Substitutions in a nanobody designed against the NrdR ATP-cone domain

The target was the ATP-cone domain of the transcriptional repressor NrdR from Lachnoclostridium phytofermentans.

Target sequence: LVVIKKDNNREPYDRSKIEAGVFRSCHKRPISVDQINALVDEVENTIFNLEEKEVPSNKIGEIVMDKLKSLDAVAYVRFASVYREFKDVNT

Starting nanobody, numbered sequentially like the target: EVQLVESGGGLVQAGGSLRLSCVASGINIKNLLLAWYRQPPGNERDWVATIKLEIIVIADSVKGRFTVSRDNAKNTLYLQMNSLEPEDTATYYCWDDEHDIWGQGTLVTVSS

Here is the predicted structure of the unmutated complex.
């Protein structure tokens, strides 16, 4: 599975990048490690169920934000604010 | 010293409106993640709304009745509460994520 970035550069899918972003967004929130792992599993399953060889990075961000919004509103806003900065970068 | 001070609470009839203010000092709120929480009498603190930059999320229980905004020039966070109901009775707190600081709270009592 390959991730297509905004600048059309490609990189391999890396679960650990999703984990790191979600972990950071959940810092000091009442969210257990088990909840984080379950969320990342759901994100990964959603990505692979697209059954596509290449996935845009912004699609992955949208999937993460959708799952976070149902989990914790503060974690969602933390993540979405970082995601918005990436969307504003011209690369 | 970083401080958050809420004001604007009071007694209001059901169906009425109030606007709460949270004035910050010692920090600039412009890029902060800020939130409103409320604690009904005898209950736990519940999340109400969160704002950072142009990103706003409001609890389903108050969606359509409450709005959140900020005035960066006044360093103030607002909660506009419309169509108030007795179950909205609570002490309302503002909270700053980065510094993990709460205000003292402002009491809102909604009578039937």
């Amino acid at each position: 599975l390959v991730v297509i970035k905004k600048d059309n550069n490609r990189e391999p899918y890396d679960r650990s990048k999703i984990e790191a972003g979600v972990f950071r967004s959940c810092h000091k929130r009442p969210i257990s490690v088990d909840q984080i792992n379950a969320l990342v599993d759901e994100v990964e399953n959603t990505i692979f169920n697209l059954e596509e060889k290449e996935v845009p990075s912004n699609k992955i961000g949208e999937i993460v934000m959708d799952k976070l919004k149902s989990l914790d509103a503060v974690a969602y806003v933390r993540f979405a604010s970082v995601y918005r900065e990436f969307k504003d970068v011209n690369t | 010293e970083v401080q958050l001070v809420e004001s604007g609470g009071g007694l209001v009839q059901a169906g009425g409106s109030l606007r709460l203010s949270c004035v910050a000092s010692g920090i600039n709120i412009k890029n902060l993640l800020l939130a409103w929480y409320r604690q009904p009498p005898g209950n736990e603190r519940d999340w109400v709304a969160t704002i950072k930059l142009e990103i706003i999320v409001i609890a389903d229980s108050v969606k359509g009745r409450f709005t959140v905004s900020r005035d960066n020039a006044k360093n103030t966070l607002y909660l506009q509460m419309n169509s108030l109901e007795p179950e909205d009775t609570a002490t309302y707190y503002c909270w700053d994520d980065e510094h993990d600081i709460w205000g003292q709270g402002t009491l809102v009592t909604v009578s039937s």

Every structure and outcome here reflects a prediction model's view of the interface, and none was measured in a lab.

The first candidate combined T50N, I55K, V57I and D97E, and was predicted to bind far less strongly than the parent sequence, meaning the best design so far. In the nanobody's CDR2, T50 had rested on target V77, I55 on V77, A80 and S81, and V57 on A73 and Y76, while D97 in CDR3 formed a salt bridge with target R78. The candidate had no reliable pose. Lysine on that largely nonpolar patch was one suspect among the four changes. Like every candidate that fell short, this one was discarded whole.

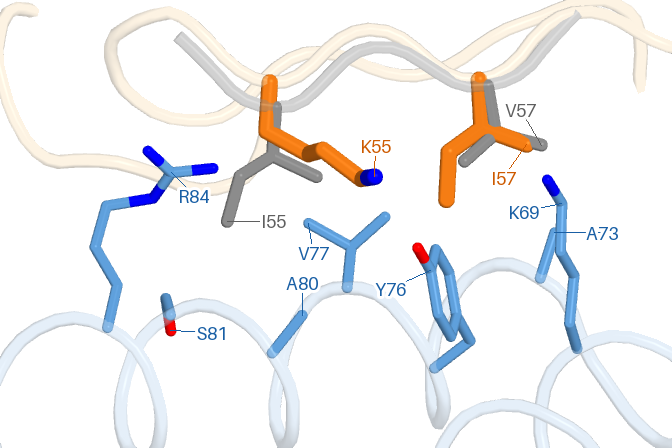
I55K and V57I laid onto the parent's pose near target A73, Y76, V77 and A80, with old side chains gray, new ones orange and target residues blue. The close-ups each come from a single predicted structure, whose polar contacts are dashed; the description keeps to bonds found in a majority of the models.

For I55S with V57D, predicted binding deteriorated sharply, and the model could not place the nanobody with confidence. Both original side chains had covered the target helix running from A73 to S81. Serine offers little nonpolar surface and aspartate is costly to bury, so the pair probably removed much of the hydrophobic contact.

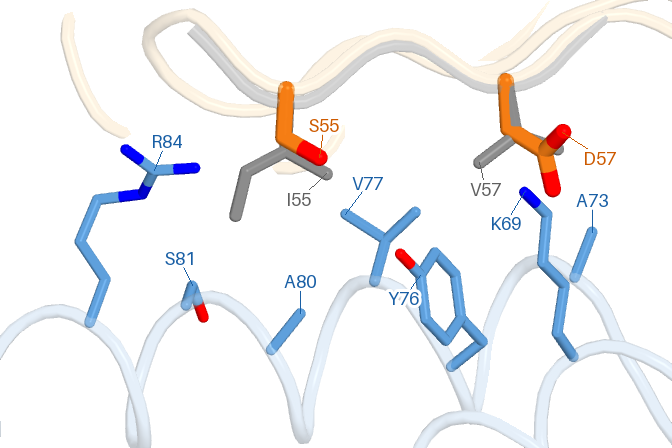
I55S and V57D laid onto the parent's pose beside target A73, Y76, V77, A80 and S81.

With T50P and K52R in place, the nanobody outperformed the parent sequence in the prediction, and both were carried forward. P50 kept threonine's contact with target V77 and added A73. R52, also in CDR2, retained lysine's hydrogen bond and packing with target S81 and formed a salt bridge with E85. Nanobody V57 also reached V77. Either proline's nonpolar ring or arginine's longer reach could have helped.

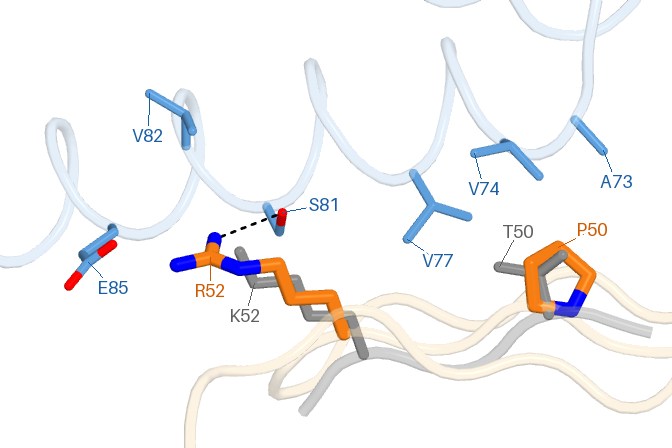
K52R and T50P with target A73, V77, S81 and E85.

The variant carrying L53I and D97N appeared, as modelled, to bind much more weakly, with no dependable pose. L53 in CDR2 had only grazed target S81 and E85, whereas D97 had paired with R78. Asparagine has aspartate's shape without its charge, which made the missing salt bridge the likelier cause.

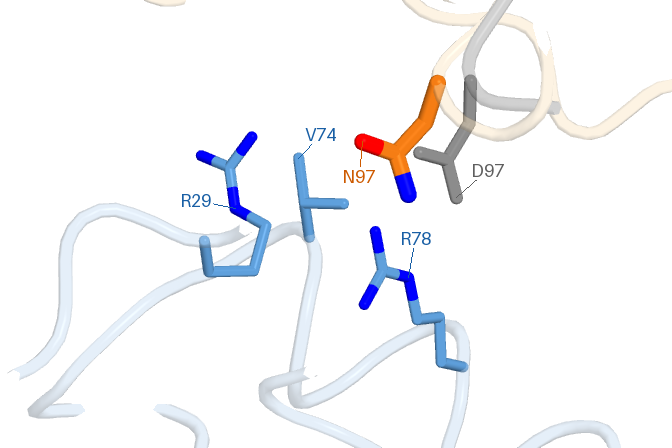
D97N laid onto the parent's pose near target V74 and R78.

For I51L with L53F, computed binding improved, giving a new parent sequence. Position 51 in CDR2 just brushed target V77 both before and after. F53 turned a marginal contact into real packing against target S81 and F86, although nanobody I55 lost target R84 and V57 lost V77. The broad aromatic ring was the more plausible contributor, but it was not tested alone.

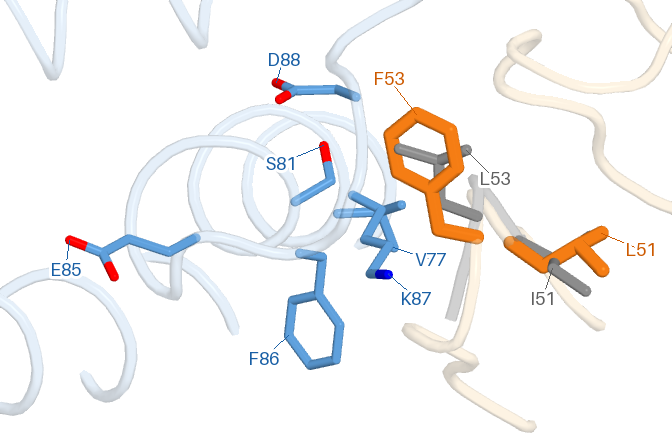
L53F and I51L with target V77, S81, E85 and F86.

With L33K and L51V in place, the nanobody was predicted to underperform the parent sequence badly, and its pose was uncertain. L33 in CDR1 had nestled against target V74, V77 and R78. Lysine would put a positive charge beside two valines and an arginine, which seemed more damaging than shortening the marginal side chain at 51.

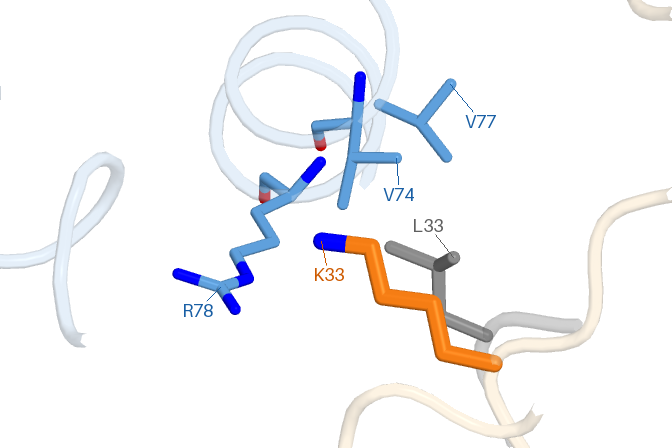
L33K laid onto the parent's pose against target V74, V77 and R78.

The P50T and E54D variant was predicted to bind less strongly than the parent sequence. Proline had by then been touching target A73, V74 and V77, and threonine kept only V77. In CDR2, D54 exchanged a faint contact with target F86 for a salt bridge to R84. That the candidate still lost suggested that nonpolar coverage at 50 mattered more than the added charge pair.

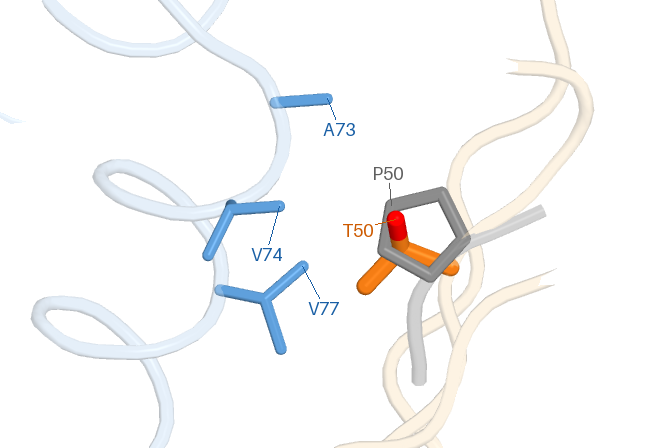
P50T beside target A73, V74 and V77.

For L33I with R52Q, the prediction deteriorated greatly. I33 kept target R78 but lost V74 and V77, while Q52 preserved the hydrogen bond and packing with target S81. Isoleucine branches closer to the backbone than leucine and may have fitted the valines poorly, though losing arginine's charge could also have contributed.

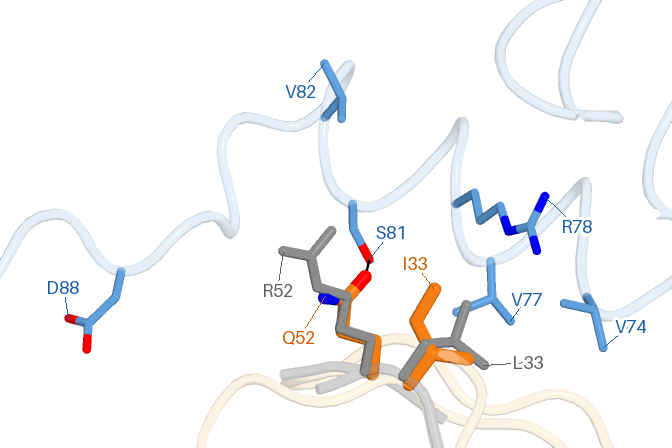
L33I and R52Q with target V74, V77, R78 and S81.

With L51V and I55P in place, modelled binding fell far below that of the parent sequence, and no convincing pose emerged. Position 51 had contributed little, but I55 had spanned target V77, A80, S81 and F86. Proline is shorter and restricts the backbone, so it may have both removed packing and distorted CDR2.

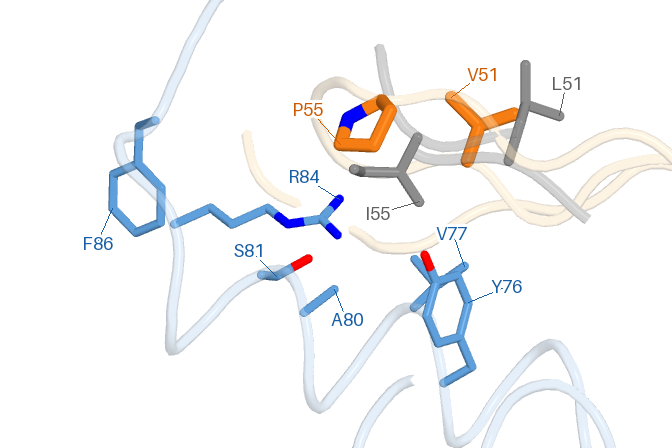
I55P and L51V near target V77, A80, S81 and F86.

The W95E and D97R variant was expected to bind far less strongly, and again the model found no trustworthy placement. In CDR3, W95 had leaned on target V74 and D97 had paired with R78. The substitutions put an acid by the valine and a positive charge by the arginine, and either mismatch could have been enough.

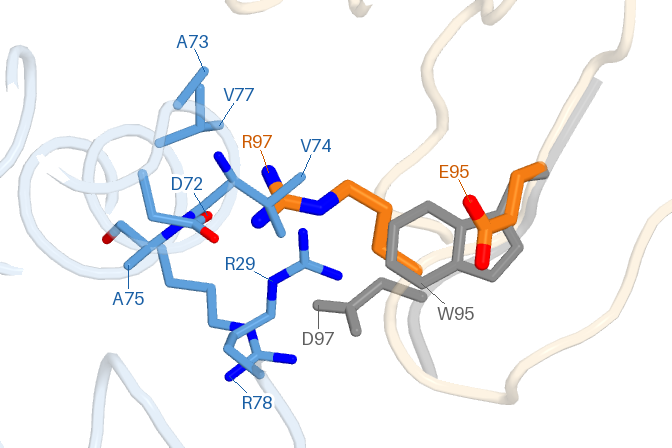
D97R and W95E laid onto the parent's pose near target V74 and R78.

For N31F with L33I, predicted binding dropped steeply. Position 31 in CDR1 made no consistent contact with either side chain. I33 held target V77 and R78 but lost V74. This was another large loss with isoleucine at 33, which suggested that leucine's shape mattered as well as its hydrophobicity.

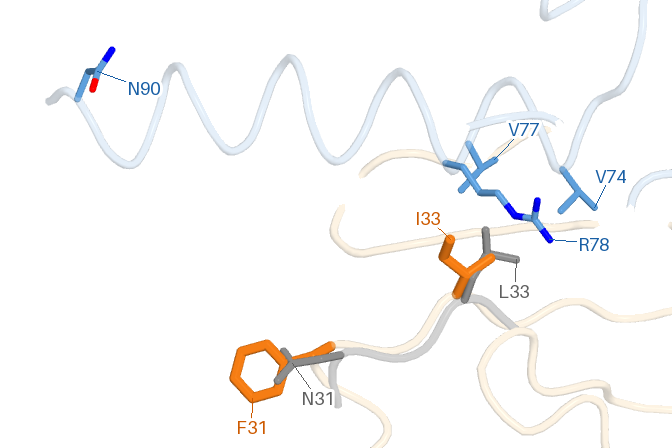
L33I and N31F with target V74, V77, R78 and N90.

With L33Y and V57I in place, the nanobody did far worse than the parent sequence in the prediction. Y33 kept leucine's contacts and added a hydrogen bond to the backbone of target V74. I57 retained target A73 and Y76 and traded K69 for V77. Nanobody W47, F53 and I55 also gained contacts, with target V74, E85 and R84 respectively. These contacts did not explain the loss.

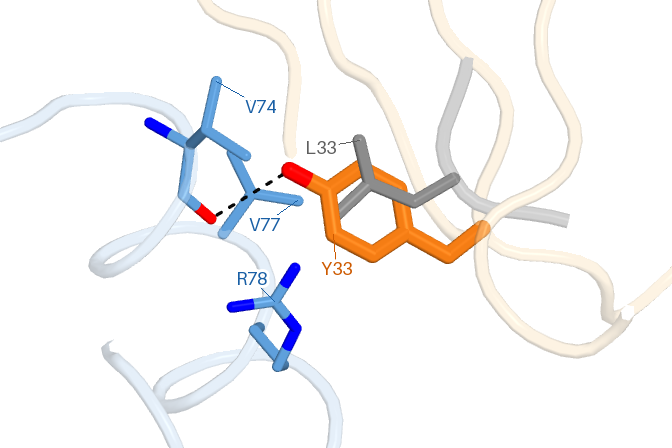
L33Y against target V74, V77 and R78.

The variant with L33F, P50I, L51F and I55L was computed to bind much less strongly and had no credible pose. L33, P50 and I55 had all converged on target V77, with L51 at its fringe. Every replacement was hydrophobic, so the trouble was probably size or shape, although no single substitution could be blamed.

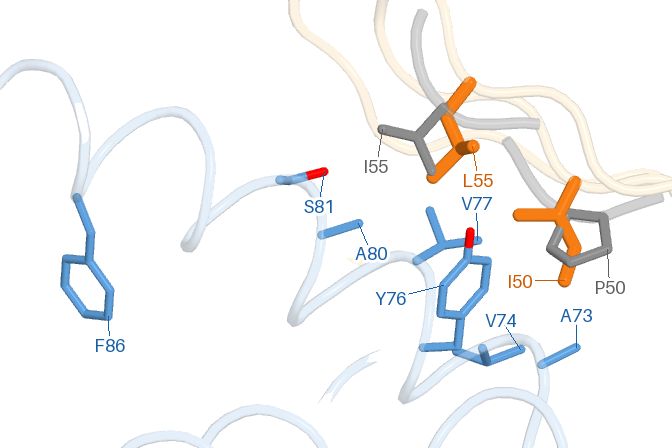
I55L and P50I with target A73, V74, V77, A80 and S81.

For N28T, L51V, E54S and V57L together, predicted binding improved, and all four entered the parent sequence. Position 28 in CDR1 stayed off the target, and V51 still only skimmed target V77. S54 formed a hydrogen bond to target E85 and removed a negative charge near it. L57 covered the same target K69, A73 and Y76 as valine had, while nanobody F53 gained target E85 and I55 regained R84. The credit could not be divided, but valine at 51 now looked an unlikely cause of the earlier losses.

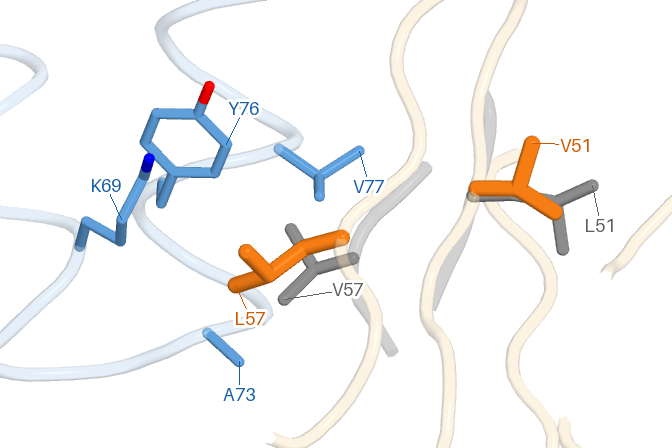
V57L and L51V with target K69, A73, Y76 and V77.

With R52H, S54K, I55H and D97N in place, the nanobody was predicted to fall well short of the parent sequence. H52 kept the hydrogen bond to target S81, K54 formed a salt bridge with E85, and H55 hydrogen-bonded to E85. However, H55 lost target V77, N97 gave up the salt bridge with R78, and F53 lost E85. New polar contacts at the edge apparently did not make up for those losses.

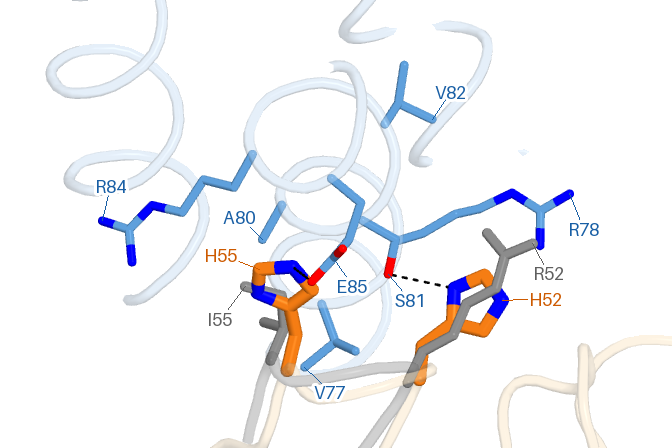
I55H and R52H with target V77, A80, S81, R84 and E85.

The R52L and F53W variant seemed, in the model, to bind less strongly. L52 still touched target S81 but could not hydrogen-bond to it, and W53 kept S81 while losing E85. Nanobody L33 also lost target R78, and S54 its hydrogen bond to E85. The missing donor at 52 or the bulkier ring at 53 may have shifted the fit.

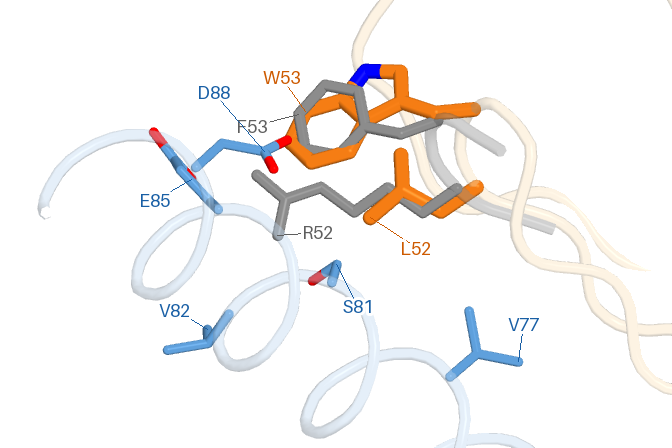
F53W and R52L with target S81 and E85.

For V51E with I55V, computed binding deteriorated heavily. E51 remained at the fringe of target V77, while the shorter V55 kept A80 and S81 but lost V77 and R84. Nanobody L33 lost target V74, and S54 its bond to E85. Valine may have been too small, and a charge at 51, which usually points into a nanobody's core, may have disturbed the loop.

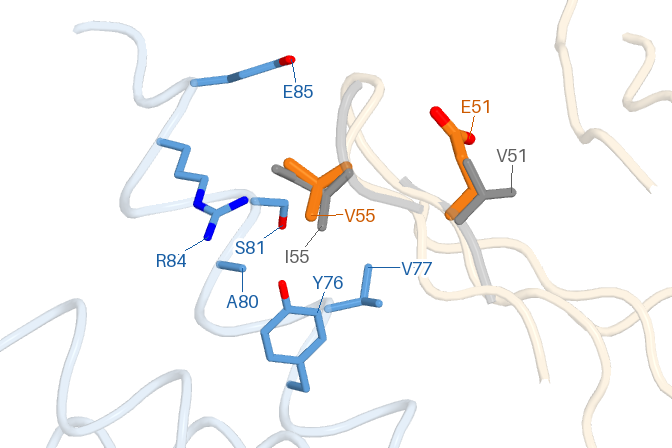
I55V and V51E near target V77, A80, S81 and R84.

With P50R and D97E in place, the nanobody was predicted to underperform by a wide margin, without a settled pose. Arginine was probably too large and polar for proline's spot against target A73 and V77. Glutamate kept the charge at 97, but its extra length may have spoiled the pairing with target R78.

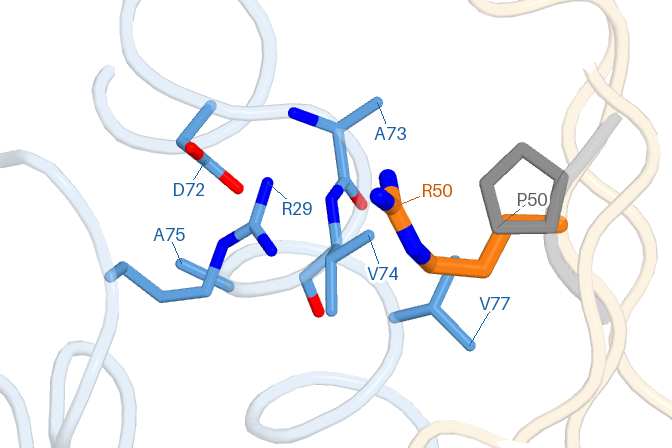
P50R laid onto the parent's pose near target A73, V74 and V77.

The F53S and D97W variant was expected to bind far more weakly, and could not be positioned reliably. Serine removed the ring that had lain against target S81 and E85, and tryptophan replaced the acidic partner of target R78 with uncharged bulk. Either could have caused the loss.

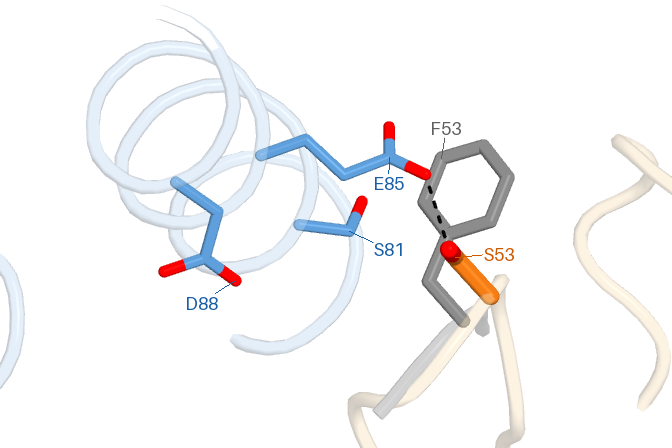
F53S near target S81, E85 and D88.

The best design overall was therefore the one that introduced N28T, L51V, E54S and V57L, on top of the earlier T50P, K52R and L53F. It was predicted to bind far better than the starting nanobody, with moderate confidence in its interface.

Final sequence: EVQLVESGGGLVQAGGSLRLSCVASGITIKNLLLAWYRQPPGNERDWVAPVRFSIILIADSVKGRFTVSRDNAKNTLYLQMNSLEPEDTATYYCWDDEHDIWGQGTLVTVSS

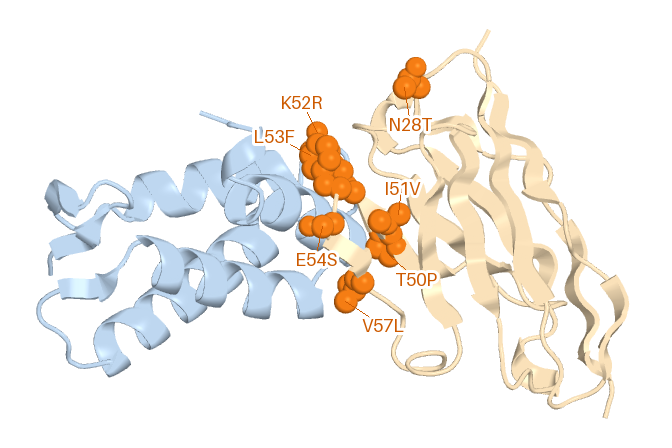
The whole final complex, with the target pale blue, the nanobody pale orange and the side chains that differ from the start as orange spheres.

The predictions favored a closely fitted nonpolar surface against the target helix bearing A73, V74, Y76, V77 and A80. On the nanobody, that meant leucine at 33, proline at 50 and isoleucine at 55 around target V77, leucine or valine at 57 against A73 and Y76, and tryptophans at framework position 47 and at 95 against A73 and V74. Around that patch, they favored aspartate at 97 for target R78, a hydrogen-bond donor such as arginine at 52 for S81, phenylalanine at 53 against S81 and E85, and serine at 54 for E85. Position 51 accepted isoleucine, leucine or valine.

The predictions disfavored putting charge on the nonpolar patch, reshaping the side chains at 33 or 55 even conservatively, and replacing D97. Extra polar contacts at the rim did not rescue candidates that lost central packing. Because the substitutions always came in groups, each of these preferences remained an inference.